Interviewer: The binder covers a face of the bactofilin-family protein CcmA from Fibrobacter, where strands offer greasy side chains bordered by charged ones and loops.

The target sequence is: MASKNEQEFTQVGRSVQVNGDIAGKTDLRIAGKVYGNVFIDGELILEKLAIIEGDVKCGTAILAGAIKGNVECNGKLILQDNAKIIGNVKAEQLVINEGAIFQGACDMNETPAGKKEKQSTTSIK

The starting nanobody is: QVQLVESGGGLVQAGGSLRLSCAASGSISSILLWGWYRQAPGKQRELVAAITLLGRLKYADSVKGRFTLSRDNAKNTVYLQMNSLKPEDTAVYYCNVYSDGEYWGQGTQVTVSS

Structure prediction before any mutation:
Amino acid sequence: MASKNEQEFTQVGRSVQVNGDIAGKTDLRIAGKVYGNVFIDGELILEKLAIIEGDVKCGTAILAGAIKGNVECNGKLILQDNAKIIGNVKAEQLVINEGAIFQGACDMNETPAGKKEKQSTTSIK
Amino acid sequence: QVQLVESGGGLVQAGGSLRLSCAASGSISSILLWGWYRQAPGKQRELVAAITLLGRLKYADSVKGRFTLSRDNAKNTVYLQMNSLKPEDTAVYYCNVYSDGEYWGQGTQVTVSS
Repeated sequence: MASKNEQEFTQVGRSVQVNGDIAGKTDLRIAGKVYGNVFIDGELILEKLAIIEGDVKCGTAILAGAIKGNVECNGKLILQDNAKIIGNVKAEQLVINEGAIFQGACDMNETPAGKKEKQSTTSIK
Repeated sequence: QVQLVESGGGLVQAGGSLRLSCAASGSISSILLWGWYRQAPGKQRELVAAITLLGRLKYADSVKGRFTLSRDNAKNTVYLQMNSLKPEDTAVYYCNVYSDGEYWGQGTQVTVSS
């Protein structure tokens, strides 16, 4: 019987610069610099001195570094102290700790039970 | 600033068990990752197990099912329970914390004899 092989240990080290997109079905820990998009389905950890210039899609995220671009998380997004996002955020929950900088719009999309999809149409603002 | 105190290493026969501990003090409220790396002779240091701020556990494939990482928030301590030990698990094990920077313990030797 094979063991379950889910959690991948994928890291971008501090001395690494990626010029291009990172994509995959994985968690990801970034300590270096990424100039491009990061599209994963797992948990993103962005270390304090790390930088992403591009869009981010992930399951959840814990950010201590900086992102210049839009961030979409399926679940919880945490901005640690002194983290920075310049761009729009879509997440189920957003936690902004003291000292974090967020400059952009946030959409915390929530689908309440029983409110899905009756008639299209009534738009609000 | 985080200080780490490791314990629990030693010599054990193959198939045996050890439990490593790493207690943290100092600025611990911002720990984002906490876990263990190991370095065997002639190899690079590799992640063994870690727990994230959101409680997500990560294990190297080589230890999955045999090692269990747990965290005691009241004691600010993580434990690595190592079962079914193999000679290939022989290494220096380092406690590692990422918070406002990266902090390492001094390392504790684990030796698994056949």

How do they meet?

Designer: Structures and binding outcomes here are all predictions, with no affinity measurements behind them. Numbering is sequential along each chain, not by an antibody scheme. The binder's CDR1 and CDR2 loops cover target Ile45, Ile62 and Ile78, and CDR2 also bonds to Asp27 and Glu43. CDR3 reaches target Arg29, Glu47 and Lys48, while the framework rests on Phe9. Each round starts from the best design so far, the template.

Interviewer: What does N96D, in CDR3, do to binding?

Designer: Nothing notable is predicted. Neither asparagine nor aspartate keeps steady contact with the target here, which may be why the added charge matters little. The template stays.

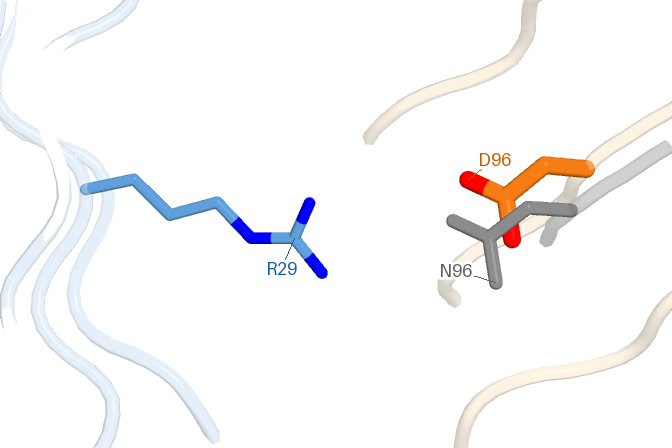
N96D near target Arg29, with the old side chain gray, the new one orange and target residues blue. These views use one predicted model apiece and draw its polar contacts as dashes; the text goes by what most predictions agree on, which may be fewer bonds.

Interviewer: Should a variant with L32S in CDR1 and Y98W in CDR3 bind worse than the template?

Designer: Yes, far worse, with no reliable pose predicted. Binder Leu32 lies against target Ile62 and Gln80, while Tyr98 meets Glu47 and hydrogen-bonds to the Lys48 backbone. Serine gives up greasy surface and tryptophan adds bulk; either could be responsible.

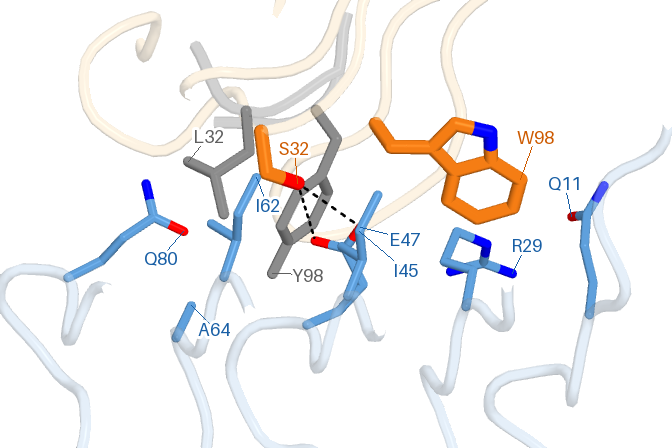
L32S and Y98W with target Ile62, Gln80 and Glu47.

Interviewer: Would T52S, in CDR2, loosen the binder's grip?

Designer: No, the predicted grip tightens. Serine keeps threonine's hydrogen bond to target Glu43 but stops pressing on Glu43 and Ile45. Binder Leu32 gains contact with Ile45 and Ala64, and binder Ala50 with Phe9. Removing a methyl group may let the surfaces settle together, although binder Lys58 and Glu102 lose their salt bridges and Tyr98 its bond to Lys48. This becomes the template.

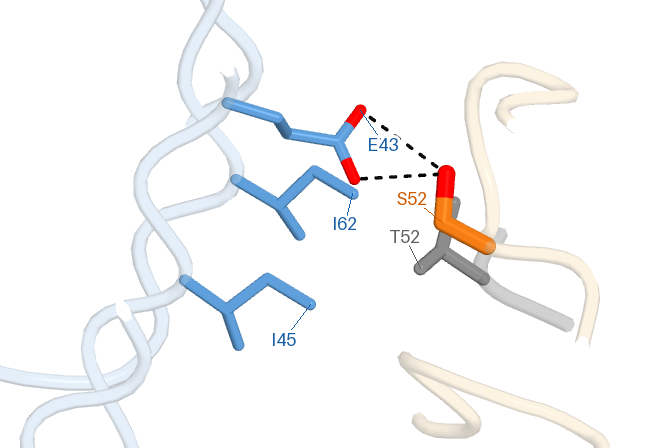
T52S beside target Glu43, Ile45 and Ile62.

Interviewer: What would you anticipate from I31T and L32V in CDR1, with S52I and L54Q in CDR2?

Designer: A steep predicted decline, without a dependable pose. Binder Ile31 only grazes the target, but Leu32 covers target Ile45 and Ala64, Ser52 bonds to Glu43, and Leu54 lies on Ile62, Lys76 and Ile78. Losing a hydroxyl and greasy surface together leaves no single culprit.

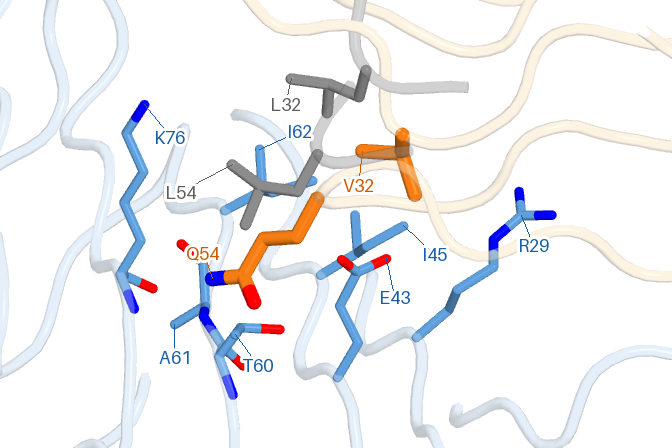
L32V and L54Q overlaid on the template's pose, near target Ile45, Ile62 and Lys76.

Interviewer: What does D100N, in CDR3, do to affinity?

Designer: It lowers predicted affinity. The binder's aspartate only brushes target Lys48, and asparagine brushes Lys48 and Arg14. Losing a negative charge near these positive residues might matter, but such faint contacts explain little.

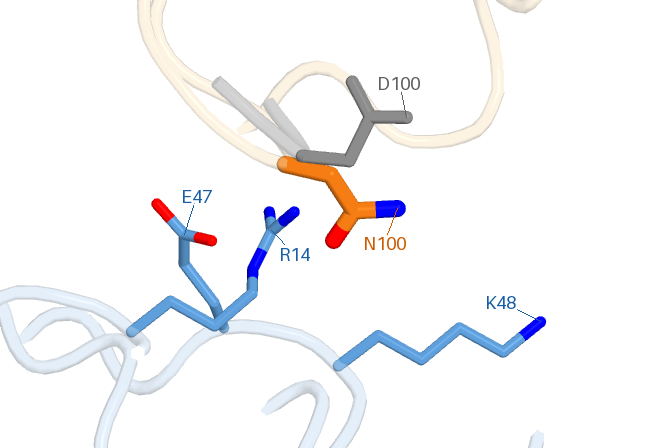
D100N near target Arg14 and Lys48, with the old binder overlaid on the new pose.

Interviewer: How would you describe the impact of D100N together with L33E in CDR1?

Designer: Negative, by prediction. Binder Leu33 rests on target Phe9 and Arg29; glutamate instead forms a salt bridge with Arg29 and touches Ile45. Binder Ala50 also leaves Phe9, and Asn100 stays marginal. Since D100N is unfavorable alone, I can only say the new bridge fails to rescue it.

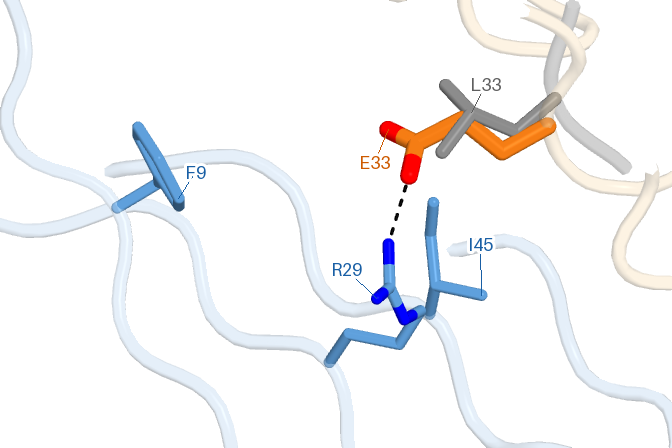
L33E among target Phe9, Arg29 and Ile45.

Interviewer: What does S52Y do to binding?

Designer: It sharply weakens predicted binding, and no trustworthy pose emerges. Tyrosine also has a hydroxyl, but at the end of a large ring. The space where binder Ser52 bonds to target Glu43 is probably too tight, consistent with serine outperforming threonine.

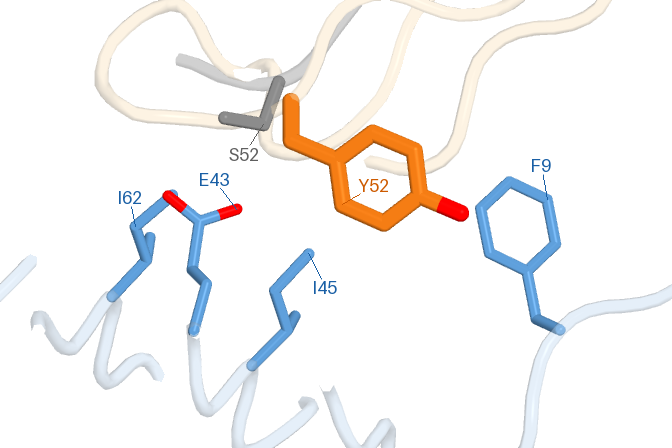
S52Y overlaid on the template's pose, near target Glu43, Ile45 and Ile62.

Interviewer: Should I31S with L54F bind worse than the template?

Designer: Yes, much worse, with the modelled pose left uncertain. Binder Ile31 hardly reaches target Gln80, whereas Leu54 nestles against Ile62, Lys76 and Ile78. A rigid ring might fit poorly there, but the substitutions aren't tested separately.

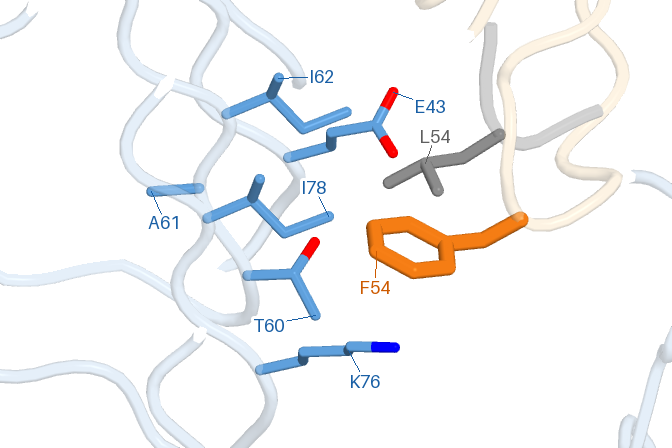
L54F beside target Ile62, Lys76 and Ile78.

Interviewer: Would L32I, K58R, Y98S and D100N, spread across all three CDRs, cost the binder grip?

Designer: No, its grip is predicted to tighten. In CDR2, Lys58 merely lies on target Phe9; arginine keeps that contact and, with its broad charged tip, bridges to Asp27 and Glu43. Binder Ile32 trades target Ala64 for Ile62, Ser98 preserves tyrosine's hydrogen bond to Glu47, and Asn100 settles against Lys48.

Elsewhere, binder Tyr37 bonds to target Gln11 and Glu102 regains Arg29, while Leu33 and Ala50 leave Phe9. Arginine is a plausible contributor, but the credit is shared. All four enter the template, including D100N, despite its earlier showing.

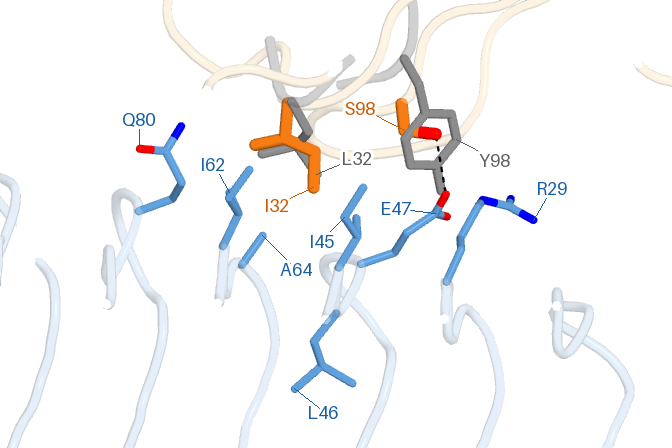
L32I and Y98S with target Ile45, Glu47 and Ile62.

Interviewer: What would you anticipate from S30A and L33A in CDR1, plus S52N and L57Y in CDR2?

Designer: A large predicted decline, with no convincing pose. Alanines cannot reproduce binder Ser30's hydrogen bond to target Asp81 or Leu33's cover of Ile45, and asparagine may crowd Glu43. Binder Leu57 has no lasting contact to lose. The effects can't be separated.

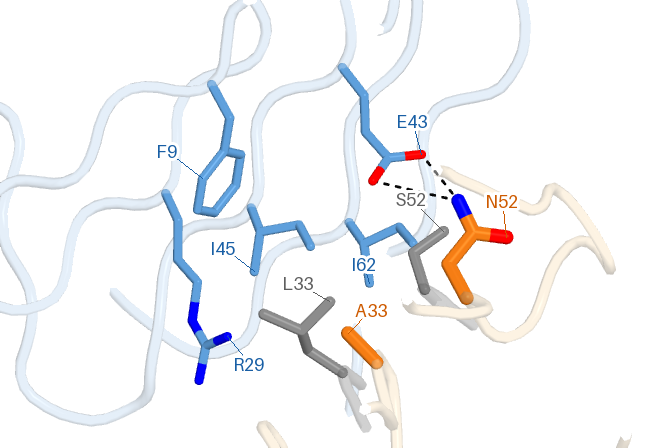
S52N and L33A near target Glu43 and Ile45.

Interviewer: What do S52N, L53R and L54G in CDR2, with N100D, do to affinity?

Designer: They lower predicted affinity greatly, leaving no credible pose. Both binder leucines cover target Ile62, and Leu54 also reaches Ile78; arginine brings charge to that greasy patch and glycine offers no side chain. The contacts of binder Ser52 with Glu43 and Asn100 with Lys48 are also at stake, so blame is uncertain.

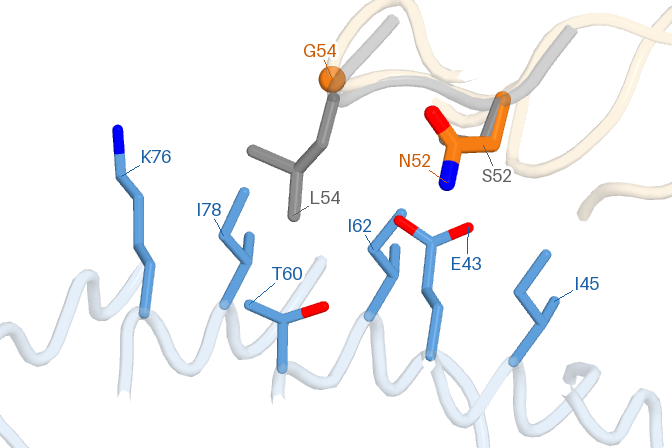
L54G and S52N overlaid on the template's pose, near target Glu43, Ile62 and Ile78.

Interviewer: How would you describe the impact of I31V, in CDR1?

Designer: Negligible, the prediction suggests. Either side chain only skims target Gln80, so trimming it probably costs little. Binder Leu53 picks up target Ile78 and Ser98 eases away from Glu47. The template keeps isoleucine.

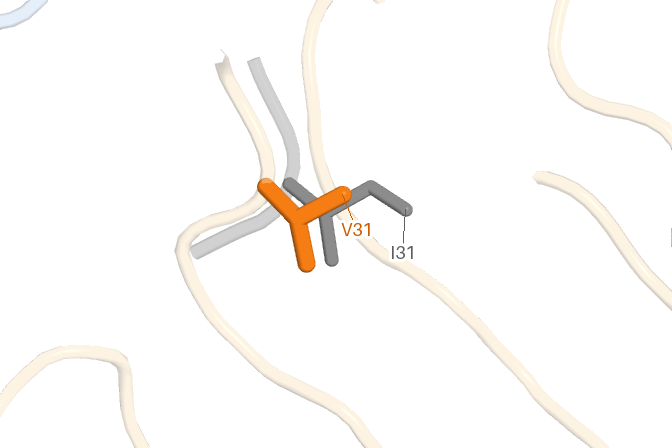
I31V, with no target residue close enough to be drawn.

Interviewer: What do I32A, L53R, L54K and N100E do to binding?

Designer: They weaken predicted binding severely, and the pose is unresolved. Binder Ile32, Leu53 and Leu54 all meet target Ile62. Shrinking one and charging the others plausibly ruins that hydrophobic cluster, though replacing Asn100 beside target Lys48 could contribute.

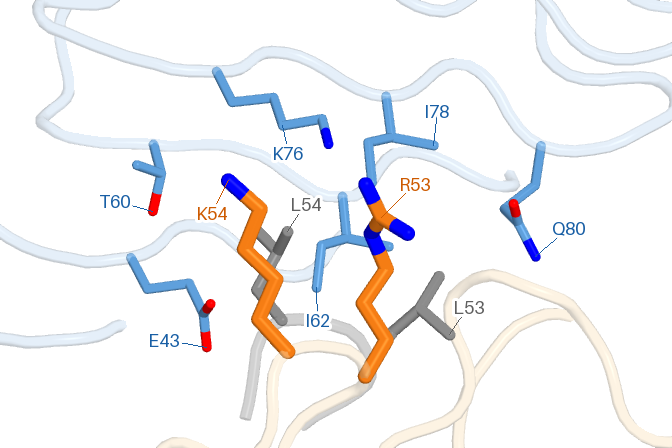
L53R and L54K overlaid on the template's pose, near target Ile62, Lys76 and Ile78.

Interviewer: Should S30R with I32Y, both in CDR1, bind worse than the template?

Designer: No, it is predicted to bind better. Where binder Ser30 hydrogen-bonds to target Asp81, arginine forms salt bridges with Asp81 and Glu98, and a backbone hydrogen bond links it to Gln80. Tyr32 retains target Ile45, Ile62 and Gln80, adds Ala64, and hydrogen-bonds to Glu47. Both seem suited to a greasy patch with an acidic rim.

Binder Asn100 swaps its packing on Lys48 for a backbone hydrogen bond, while Leu53 leaves Ile62 and Ser98 loosens against Glu47. The pair joins the template.

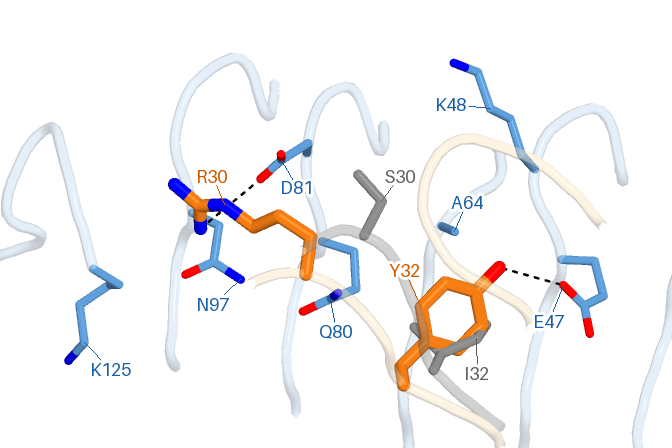
S30R and I32Y with target Glu47, Ala64, Gln80 and Asp81.

Interviewer: Would R56L, in CDR2, loosen the grip?

Designer: Yes, in the prediction it would. Binder Arg56 lies along target Asp27 and Glu43 and forms a salt bridge with Asp27. Leucine keeps only the Glu43 contact. Binder Leu54 gains target Thr60, apparently too little to replace positive charge at this acidic spot.

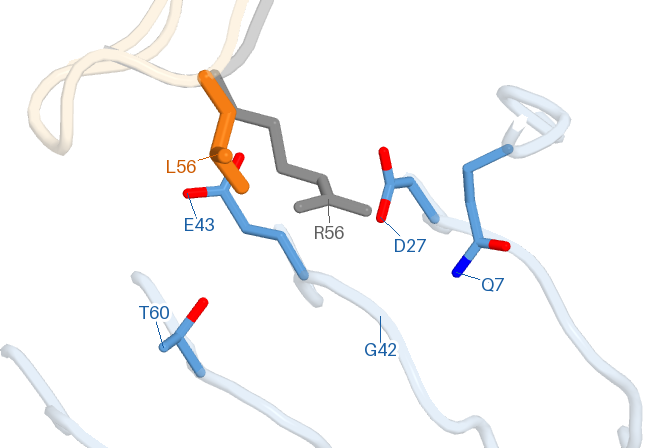
R56L beside target Asp27, Glu43 and Thr60.

Interviewer: What would you anticipate from Y32L?

Designer: A predicted decline. Leucine still touches target Ile45, Glu47, Ala64 and Gln80, but loses Ile62 and cannot hydrogen-bond to Glu47. Binder Asn100's bond to Lys48 also goes, although Tyr37 gains target Arg29 and Leu53 regains Ile62. Tyrosine's reach and hydroxyl probably both help.

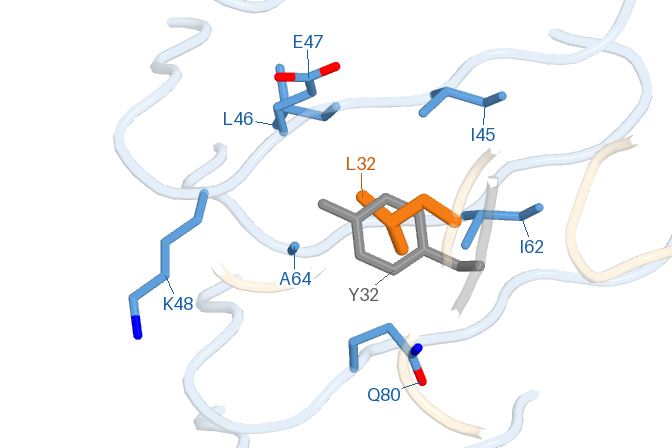
Y32L among target Ile45, Glu47, Ile62 and Ala64.

Interviewer: What does Y32L combined with L33E do to affinity?

Designer: It lowers predicted affinity, and the pose shifts. Leu32 again lacks the bond to target Glu47, while Glu33 keeps Ile45 and bridges to Arg29. Binder Ile31 gains Gln80 and Leu53 regains Ile62, but Arg58 loses its Asp27 bridge and approaches the like-charged Arg29. The framework also loses its Gln11 and Phe9 contacts. Y32L is unfavorable alone, so glutamate's share is unclear.

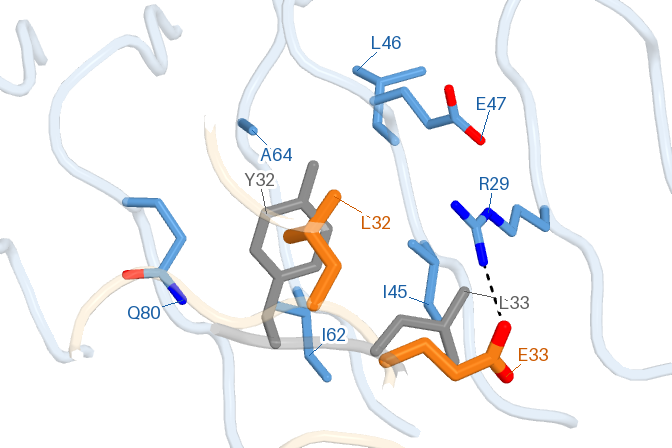
Y32L and L33E near target Arg29, Ile45 and Glu47.

Interviewer: How would you describe the impact of R30F, L33W, R56Y and S98G?

Designer: Strongly negative in the prediction, with no settled pose. Replacing the binder's arginines removes the charges that pair with target Asp81, Glu98 and Asp27. Tryptophan adds bulk by Ile45, and glycine lacks a hydroxyl for Glu47. Any of these might contribute.

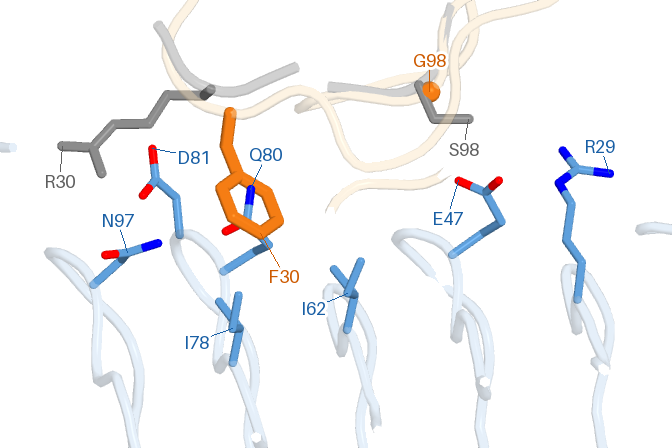
R30F and S98G overlaid on the template's pose, near target Glu47, Gln80 and Asp81.

Interviewer: Which design comes out best overall?

Designer: The one carrying S30R, L32Y, T52S, K58R, Y98S and D100N. It has a confidently modelled interface and is predicted to bind far better than the start.

Its sequence is: QVQLVESGGGLVQAGGSLRLSCAASGSISRIYLWGWYRQAPGKQRELVAAISLLGRLRYADSVKGRFTLSRDNAKNTVYLQMNSLKPEDTAVYYCNVSSNGEYWGQGTQVTVSS

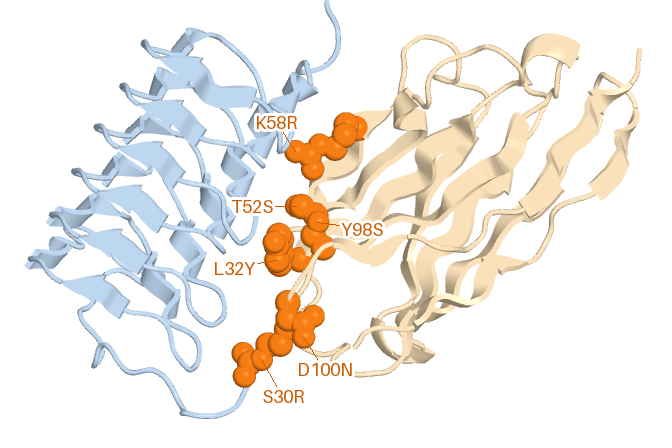
The final complex, with the target pale blue, the binder pale orange and side chains differing from the start as orange spheres.

Interviewer: What does this target want from a binder?

Designer: The predictions favor hydrophobic cover over target Ile45, Ile62 and Ile78, supplied by binder Tyr32, Leu33 and Leu54, with the tyrosine also bonding to Glu47. Binder position 52 suits a small hydroxyl beside Glu43. The acidic borders favor arginines: binder Arg56 and Arg58 at Asp27 and Glu43, and Arg30 at Asp81 and Glu98. Single substitutions support the choices at 32, 52 and 56; the rest are less certain.

Around that core, binder Leu47 covers target Phe9, Tyr37 bonds to Gln11, Ser98 to Glu47 and Asn100 to Lys48. Binder Glu102 pairs with Arg14 and Arg29, and Lys64 with Glu6. Positions 31 and 96 tolerate the conservative changes tried alone.

The predictions argue against bulk at 52, losing the charge at 56 and trading Tyr32 for leucine. Combinations that strip or charge the greasy contacts also fare badly, and an added salt bridge need not improve the interface as a whole.